A tyrosine, with its broad aromatic ring, stood out among the helical residues of the site examined on UidR, an HTH-type transcriptional regulator from Escherichia coli. Around it lay a proline, a glycine and a mixture of nonpolar, polar and charged side chains.

Target sequence: MMDNMQTEAQPTRTRILNAAREIFSENGFHSASMKAICKSCAISPGTLYHHFISKEALIQAIILQDQERALARFREPIEGIHFVDYMVESIVSLTHEAFGQRALVVEIMAEGMRNPQVAAMLKNKHMTITEFVAQRMRDAQQKGEISPDINTAMTSRLLLDLTYGVLADIEAEDLAREASFAQGLRAMIGGILTAS

Starting minibinder, 76 residues: SREFLKKLYDRVRSVLQSAIDKGNISEDDKKLARDVLKEIEEFLDDPDNDDDDLVFDIVEKAMDFLRKNDDDDDDN

The two are predicted to dock like this:
Amino acid sequence: MMDNMQTEAQPTRTRILNAAREIFSENGFHSASMKAICKSCAISPGTLYHHFISKEALIQAIILQDQERALARFREPIEGIHFVDYMVESIVSLTHEAFGQRALVVEIMAEGMRNPQVAAMLKNKHMTITEFVAQRMRDAQQKGEISPDINTAMTSRLLLDLTYGVLADIEAEDLAREASFAQGLRAMIGGILTAS
Amino acid sequence: SREFLKKLYDRVRSVLQSAIDKGNISEDDKKLARDVLKEIEEFLDDPDNDDDDLVFDIVEKAMDFLRKNDDDDDDN
């Protein structure tokens, strides 16, 4: 069947991205090389360049993967859980991400401070995520779960900034073991969003 | 790698010819493109060549040329 041959092409691109994530998270973006990624995947340079022409193309694909993971939580209406609880759960889940992957997110943000191409990629990611979160906030306003007076555009941006603070916390695993972390986060977010 | 380099060769040659026809190319960039084309030809002429470091070097030069001279601004 011709279909089986096309299915094998998907694993190659995914294998390259997974290797790139690991190498970038372990060595940093600047220290990593296309050659190291080739070697990790046991592929030729021609095969690598067929999928990704540069380290920047790999970073763009990583940014899009991270964006899609975030969007998956907010693309559909939130049901069965209060919006505040959903946001707390979403943020707490970030403390369970492997240290290297959290560090990679921070390293890409730092690269965006000095690389305009990466800055543009991050701007698009942030705009997209905050638009979806703002829509979920408007849904919650309609249901009476949060205050109708909340500026959803600005607040969604501030919630995104809070998630970056959690991702960058080198002690996140210790915080995850403390019940008071989730309780404090709920008090803070709930207090802001439901204030009367 | 050999099939990728053949495609890269064709793309560099096409972009070079288009830039020459339009008169929009420096002598330095013509030399860069011709050097890249020659390096690819020499690599492909040796069927036993498996020097991956050379491939990375060729691709870097080719992308530098293509970034500067590929007709990518017409849609702005």
């Amino acid at each position: 069947m011709m279909d089986n041959m096309q299915t094998e092409a998907q694993p190659t691109r995914t294998r390259i991205l997974n290797a790139a994530r690991e190498i970038f998270s372990e060595n940093g973006f600047h220290s990593a090389s296309m050659k190291a990624i080739c070697k990790s995947c046991a592929i030729s340079p021609g095969t690598l360049y067929h999928h990704f022409i540069s380290k920047e193309a790999l970073i763009q694909a990583i940014i899009l993967q991270d964006q899609e993971r975030a969007l998956a939580r907010f693309r559909e209406p939130i049901e069965g859980i209060h919006f505040v609880d959903y946001m707390v759960e979403s943020i707490v889940s970030l403390t369970h991400e492997a240290f290297g992957q959290r560090a990679l997110v921070v390293e890409i943000m730092a690269e965006g401070m000095r690389n305009p191409q990466v800055a543009a990629m991050l701007k698009n990611k942030h705009m997209t995520i905050t638009e979806f979160v703002a829509q979920r906030m408007r849904d919650a306003q309609q249901k009476g779960e949060i205050s109708p007076d909340i500026n959803t555009a600005m607040t969604s941006r501030l919630l995104l900034d809070l998630t970056y603070g959690v991702l960058a916390d080198i002690e996140a695993e210790d915080l995850a073991r403390e019940a008071s972390f989730a309780q404090g986060l709920r008090a803070m977010i709930g207090g802001i969003l439901t204030a009367s | 790698s050999r099939e990728f380099l053949k495609k890269l060769y064709d793309r560099v040659r096409s972009v070079l010819q288009s830039a020459i026809d339009k008169g929009n190319i420096s002598e330095d960039d013509k030399k860069l493109a011709r050097d890249v084309l020659k390096e690819i030809e020499e690599f492909l002429d040796d069927p036993d060549n498996d020097d991956d470091d050379l491939v990375f070097d060729i691709v870097e030069k080719a992308m530098d040329f293509l970034r500067k001279n590929d007709d990518d601004d017409d849609d702005n």

Each variant carried one or more swaps in the binder and was compared with the best design so far, termed the reference. All structures and changes in binding were predicted by computation, and none was confirmed by measurement.

## Variant 1: S1M and F4Y

S1M changed the binder's N-terminal residue, and F4Y added a hydroxyl in helix 1. The starting design had no reliable placement on the target, so neither old residue had assignable contacts. Predicted affinity was essentially flat. The placement remained uncertain, and the starting design stayed the reference.

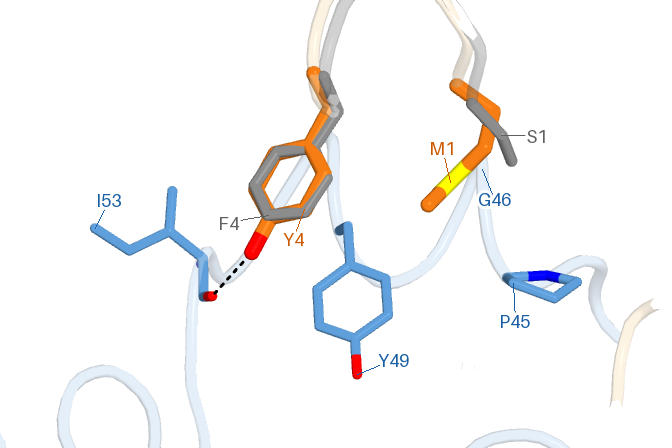
F4Y and S1M near target P45, G46, Y49 and I53, with the old binder laid onto the new pose (old side chains gray, new ones orange, target residues blue). In every panel, a dashed line is a polar contact in that particular model; a bond that most other predictions lack is treated as absent in the text.

## Variant 2: V59M, M63N and D64E

V59M, M63N and D64E altered helix 3, still without defined contacts. Together they made a stronger predicted binder, which became the reference. M59 lay against target Y49 and I53, N63 hydrogen-bonded to the I53 backbone, and E64 found no consistent partner. A longer nonpolar side chain and an amide suited to exposed loop backbone may have anchored the helix, although no swap was tested alone.

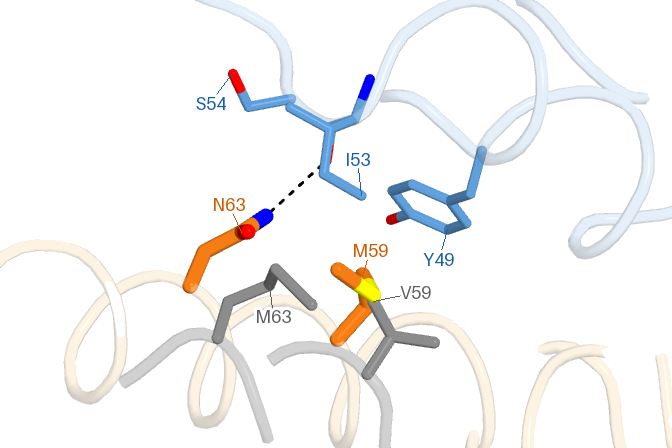
V59M and M63N beside target Y49, I53 and S54.

## Variant 3: S1P and M59V

S1P replaced a serine hydrogen-bonded to the backbone of target G46, and M59V shortened the side chain touching target Y49 and I53. The binder was predicted to hold on more loosely than the reference. It also lost its defined placement. Removing either the hydroxyl or the methionine's reach could have contributed.

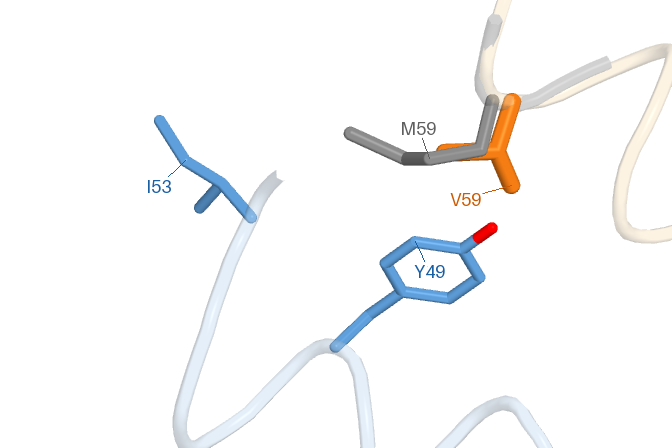
M59V beside target Y49 and I53.

## Variant 4: F56M

F56M replaced a helix 3 ring nestled among target M34, K35, C38, P45 and Y49. Predicted affinity fell, and no dependable binding arrangement emerged. A flexible methionine probably filled this largely nonpolar pocket less well than the rigid ring.

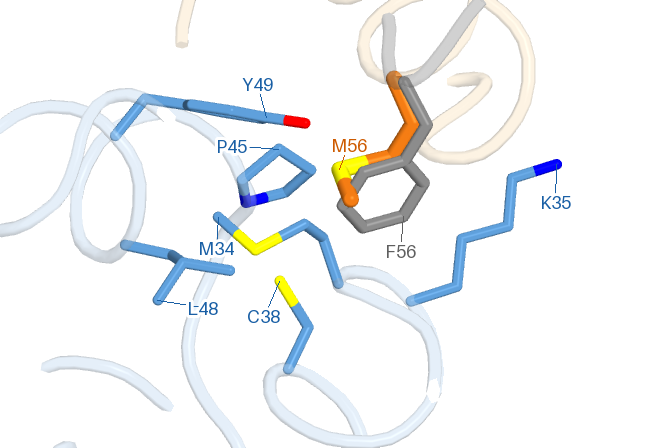
F56M among target M34, K35, C38, P45, L48 and Y49.

## Variant 5: K30E

K30E reversed a charge in helix 2, where the lysine had no lasting contact with the target. The swap left an about equally good binder in the prediction and was not kept. E30 likewise found no partner, which probably explained the indifference.

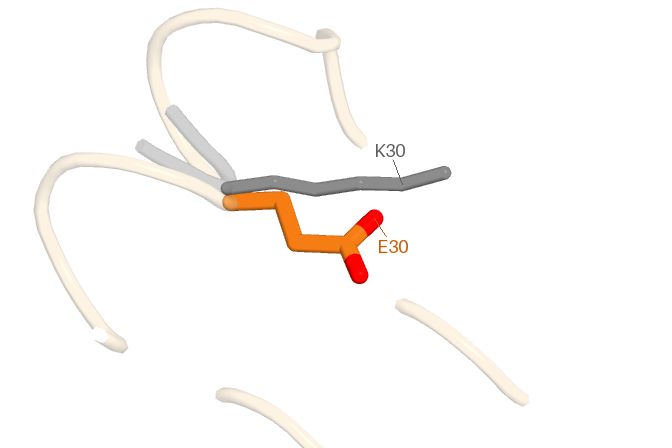
K30E, with no target residue near enough to be drawn.

## Variant 6: D52M and F56W

In helix 3, D52M removed an acid resting on target P45, and F56W enlarged the pocket ring. The modelled grip was looser than that of the reference, and new contacts could not be assigned with confidence. The lost charge, the added bulk or both may have been responsible.

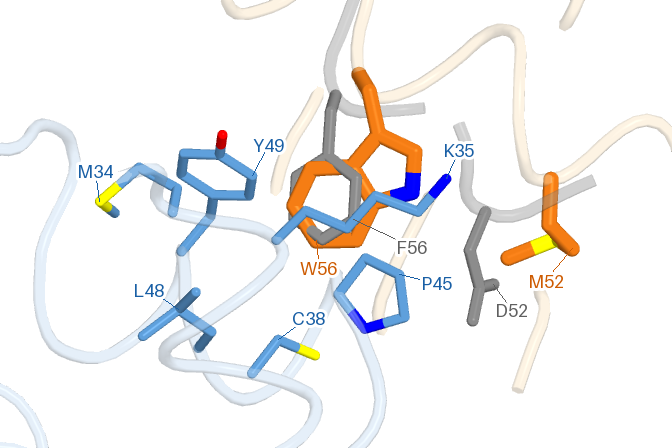
F56W and D52M with target M34, K35, C38, P45, L48 and Y49.

## Variant 7: V55I and F56S

V55I enlarged a helix 3 residue touching target P45, while F56S exchanged the pocket ring for a small polar group. Computed affinity went down, and the binder's position became uncertain. Serine probably left the pocket unfilled, though an effect of V55I could not be excluded.

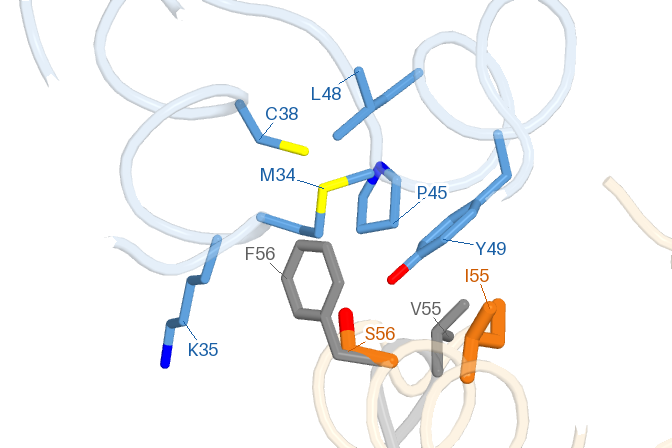
F56S and V55I with target M34, K35, C38, P45, L48 and Y49.

## Variant 8: D52E and M59V

D52E lengthened the acid beside target P45, and M59V again removed the methionine lying on target Y49 and I53. The variant was predicted to bind about as well as the reference, albeit without a reliable placement, and was not adopted. Both variants that restored V59 thus lost a defined position, but valine did not always lower predicted binding.

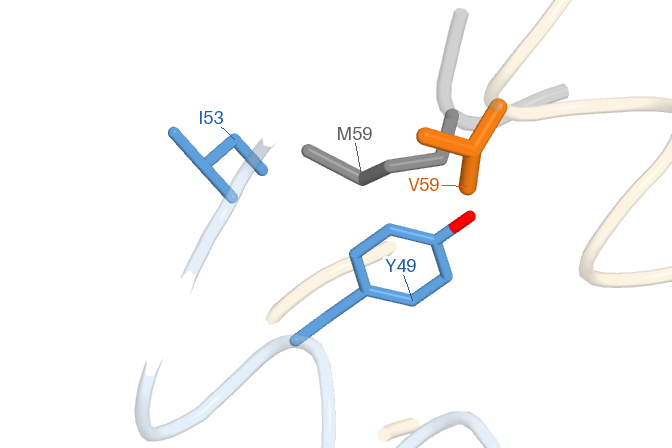
M59V next to target Y49 and I53.

## Variant 9: S1D and I20L

S1D replaced the serine bonded to the backbone of target G46, and I20L changed a helix 1 residue with no regular target contact. The binder was predicted to hold on far more tightly, and this variant became the reference.

D1 made a backbone hydrogen bond to target S44, while L20 stayed out of the interface. Along helix 1, F4 exchanged target Y49 for H50, L5 met target G46, and L8 reached target Y49. This broader engagement of helix 1 plausibly explained the gain, which could not be assigned to either swap alone.

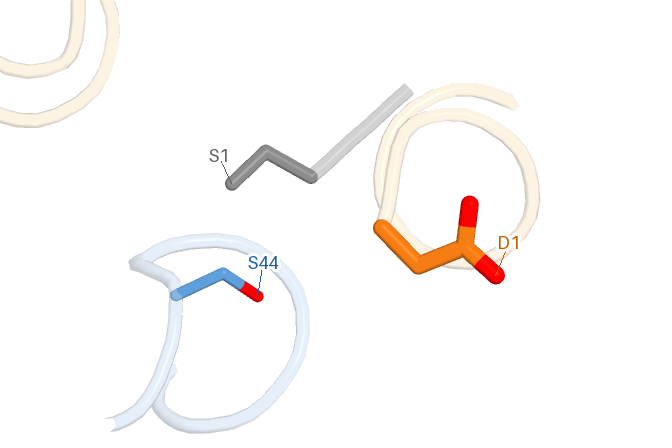
S1D near target S44, with the old binder laid onto the new pose.

## Variant 10: D1T and D52I

D1T and D52I removed two acids, the first bonded to target S44 and the second resting on target P45. Predicted affinity dropped. Both new residues preserved those contacts, while binder V55 left target Y49 and binder R67 settled against target E56. The loss of negative charge may have mattered, but the contacts gave no clear explanation.

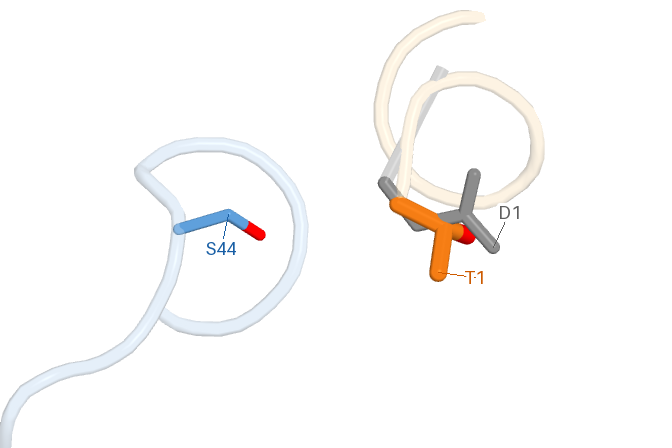
D1T beside target S44.

## Variant 11: D52F

D52F put an aromatic ring in place of the acid on target P45. The result was a weaker predicted binder. F52 still touched P45, and binder D1 and F4 even gained contacts with target T47, so lost packing was not the evident cause. Because every variant with a nonpolar residue at position 52 fared worse, an acid appeared to suit it better.

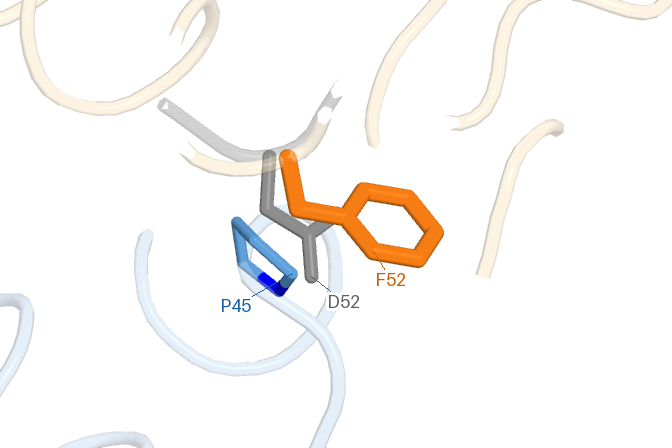
D52F beside target P45.

## Variant 12: L5Y and F56M

L5Y changed the helix 1 leucine over target G46, and F56M again replaced the pocket ring. The binder was predicted to hold on far more loosely than the reference. Y5 stayed on G46, but M56 did not reach target C38 and binder V55 lost target Y49. New contacts with target I53, E56 and Q117 did not compensate. F56M, already unfavorable alone, probably accounted for part of the decline.

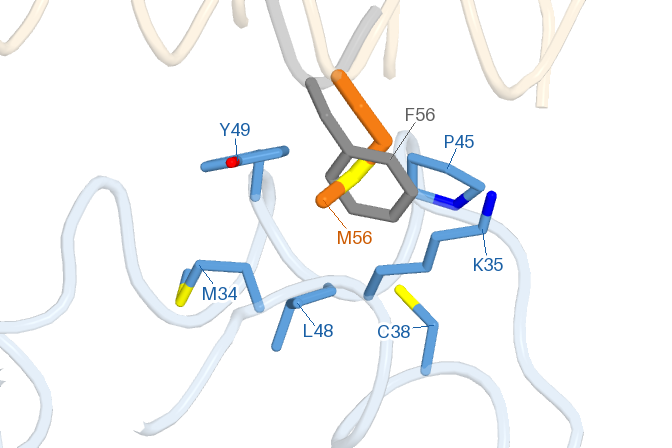
F56M surrounded by target M34, K35, C38, P45, L48 and Y49.

## Variant 13: F4K and F56I

F4K removed the ring lying on target G46 and H50, and F56I removed the one in the pocket. Computed affinity was about level, and the reference stood. I56 retained target M34, K35 and P45 but lost C38 and Y49. K4 hydrogen-bonded to target N4 and T47 and touched M5. These and other new contacts may have offset a less completely filled pocket.

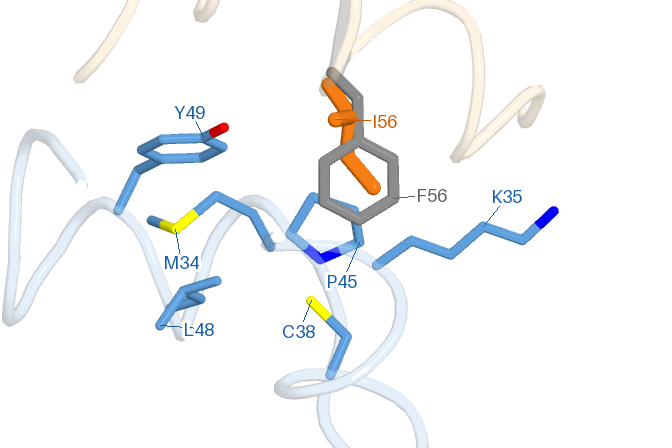
F56I among target M34, K35, C38, P45, L48 and Y49.

## Variant 14: D1M

D1M replaced the terminal aspartate that made a backbone hydrogen bond to target S44. The swap was expected to weaken binding. M1 only grazed target P45 and G46, and the contacts that helix 1 had gained in variant 9 disappeared. Residue 1 therefore seemed to influence how that helix was seated.

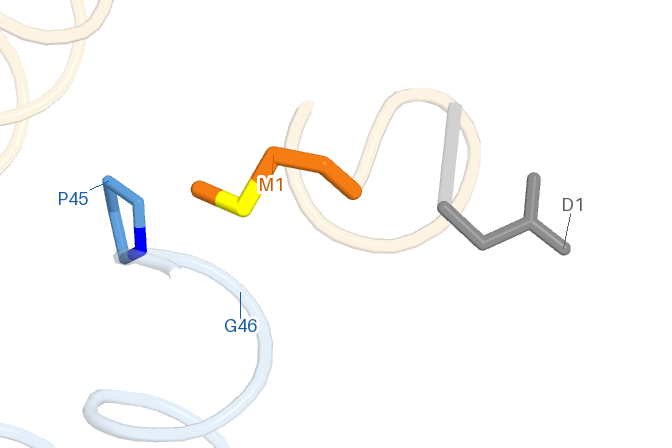
D1M near target P45 and G46, with the old binder laid onto the new pose.

## Variant 15: F4L, F56W and R67H

F4L changed the ring on target G46 and H50, F56W enlarged the pocket residue, and R67H replaced a helix 3 arginine salt-bridged to target E56. The predicted hold was looser than that of the reference.

L4 touched target T47 and H50, W56 additionally reached target L48, and H67 hydrogen-bonded to target E56. Both the arginine's salt bridge and one between binder D53 and target K35 were gone. Their loss may have outweighed the extra packing, though the three effects could not be separated.

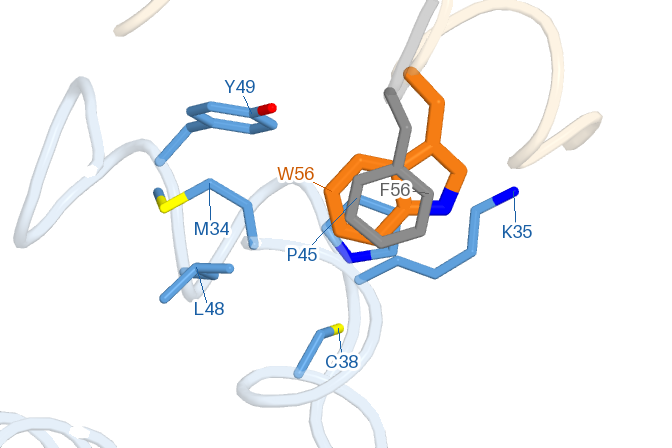
F56W among target M34, K35, C38, P45, L48 and Y49.

## Variant 16: N63Q

N63Q lengthened the amide bonded to the backbone of target I53. Predicted affinity hardly moved, and the swap was not retained. Q63 kept the bond and touched target S54. Elsewhere, binder D1 gained hydrogen bonds while R67 lost its salt bridge. Either amide seemed able to serve the target loop.

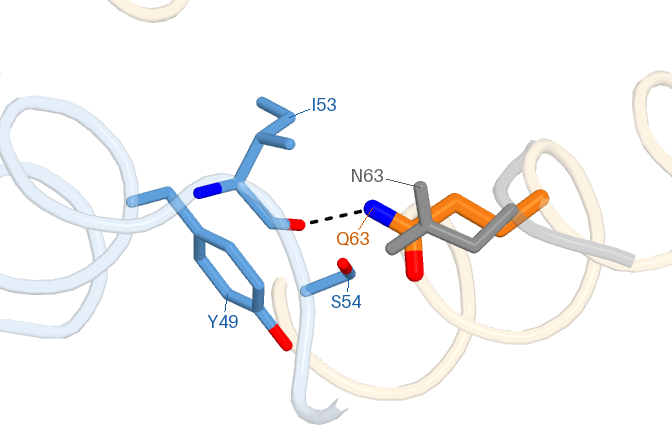
N63Q beside target Y49, I53 and S54.

## Variant 17: V55M

V55M replaced a compact helix 3 side chain touching target P45 and Y49. It left a weaker binder in the model. M55 contacted only P45, and helix 1 rearranged its contacts, with F4 leaving target H50 and L5 leaving target G46. The longer side chain may have disturbed the way the two helices shared the surface.

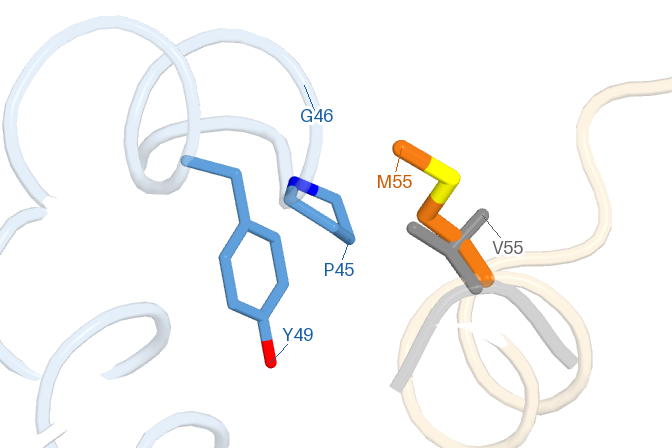
V55M beside target P45, G46 and Y49.

## Variant 18: L5W and D72Y

L5W enlarged the residue over target G46, and D72Y changed a residue of the C-terminal loop that had no persistent partner. The binder was predicted to hold on more tightly, and both swaps were carried forward.

W5 spanned target P45, G46 and Y49, and binder F4 also gained Y49, while V55 gave up its contacts. Y72 remained unengaged. Because glycine has no side chain, it leaves room for a broad ring to lie close to the backbone. This made W5 the likelier contributor, although it was not tested alone.

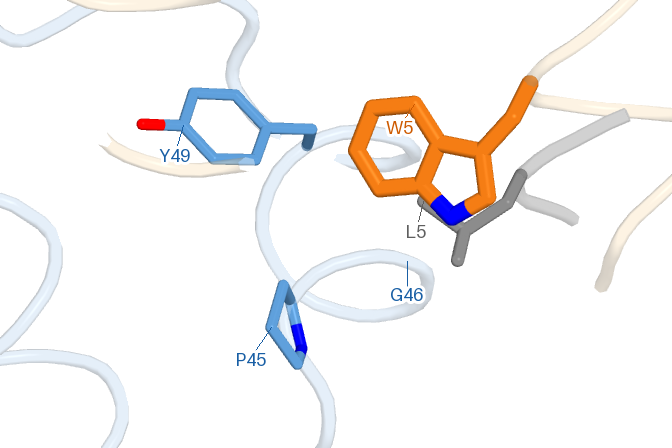
L5W beside target P45, G46 and Y49.

## Variant 19: D75L

D75L replaced another acid in the C-terminal loop that lacked a stable target contact. Predicted affinity rose, and the swap was kept. L75 rested against target I53, probably helping to bury a nonpolar side chain that aspartate was poorly suited to cover.

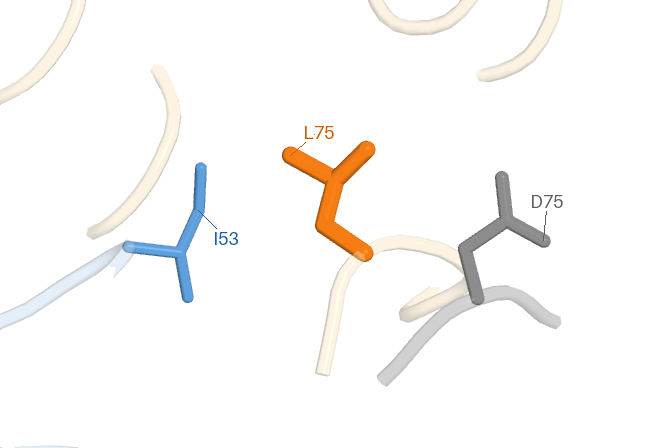
D75L beside target I53.

## The resulting design

Variant 19 was the best design overall, with a confidently modelled interface and far better predicted binding than the start. It carried S1D, L5W, I20L, V59M, M63N, D64E, D72Y and D75L.

Final sequence: DREFWKKLYDRVRSVLQSALDKGNISEDDKKLARDVLKEIEEFLDDPDNDDDDLVFDIMEKANEFLRKNDDYDDLN

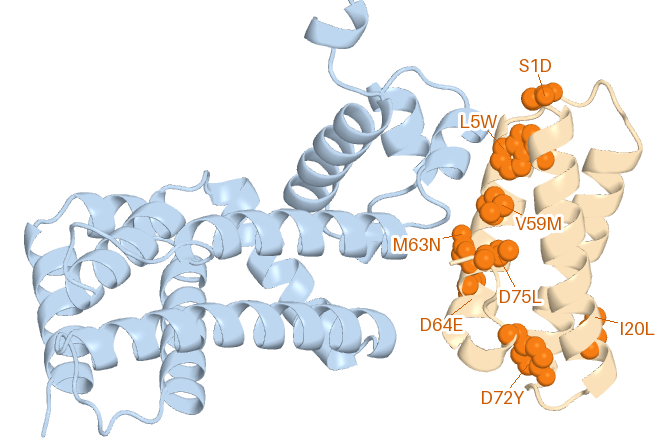
The whole final complex, with the target pale blue, the binder pale orange and side chains that differ from the start as orange spheres.

The predictions favored nonpolar coverage of target Y49 and its surroundings by binder helices 1 and 3. Phenylalanine at position 56 occupied the pocket formed by target M34, K35, C38, P45 and Y49. Aromatic rings at positions 4 and 5 covered target P45, G46, Y49 and H50. Binder M59 bridged target Y49 and I53, with L8 and L75 adding aliphatic cover to the latter.

Around this core, the favored design placed an amide at position 63 against the target I53 backbone, and paired binder D53 with target K35 and binder R67 with target E56. Aspartate at position 1 and an acid at 52 were also preferred, although D1 had no steady contact in the final complex. L20, E64 and Y72 arrived with other swaps and had no demonstrated role.

The predictions disfavored methionine at binder positions 1, 55 and 56 and phenylalanine at 52, each tested alone. Other nonpolar residues at 52, serine or tryptophan at 56, and loss of the arginine at 67 also appeared best avoided, though that evidence came only from combined swaps.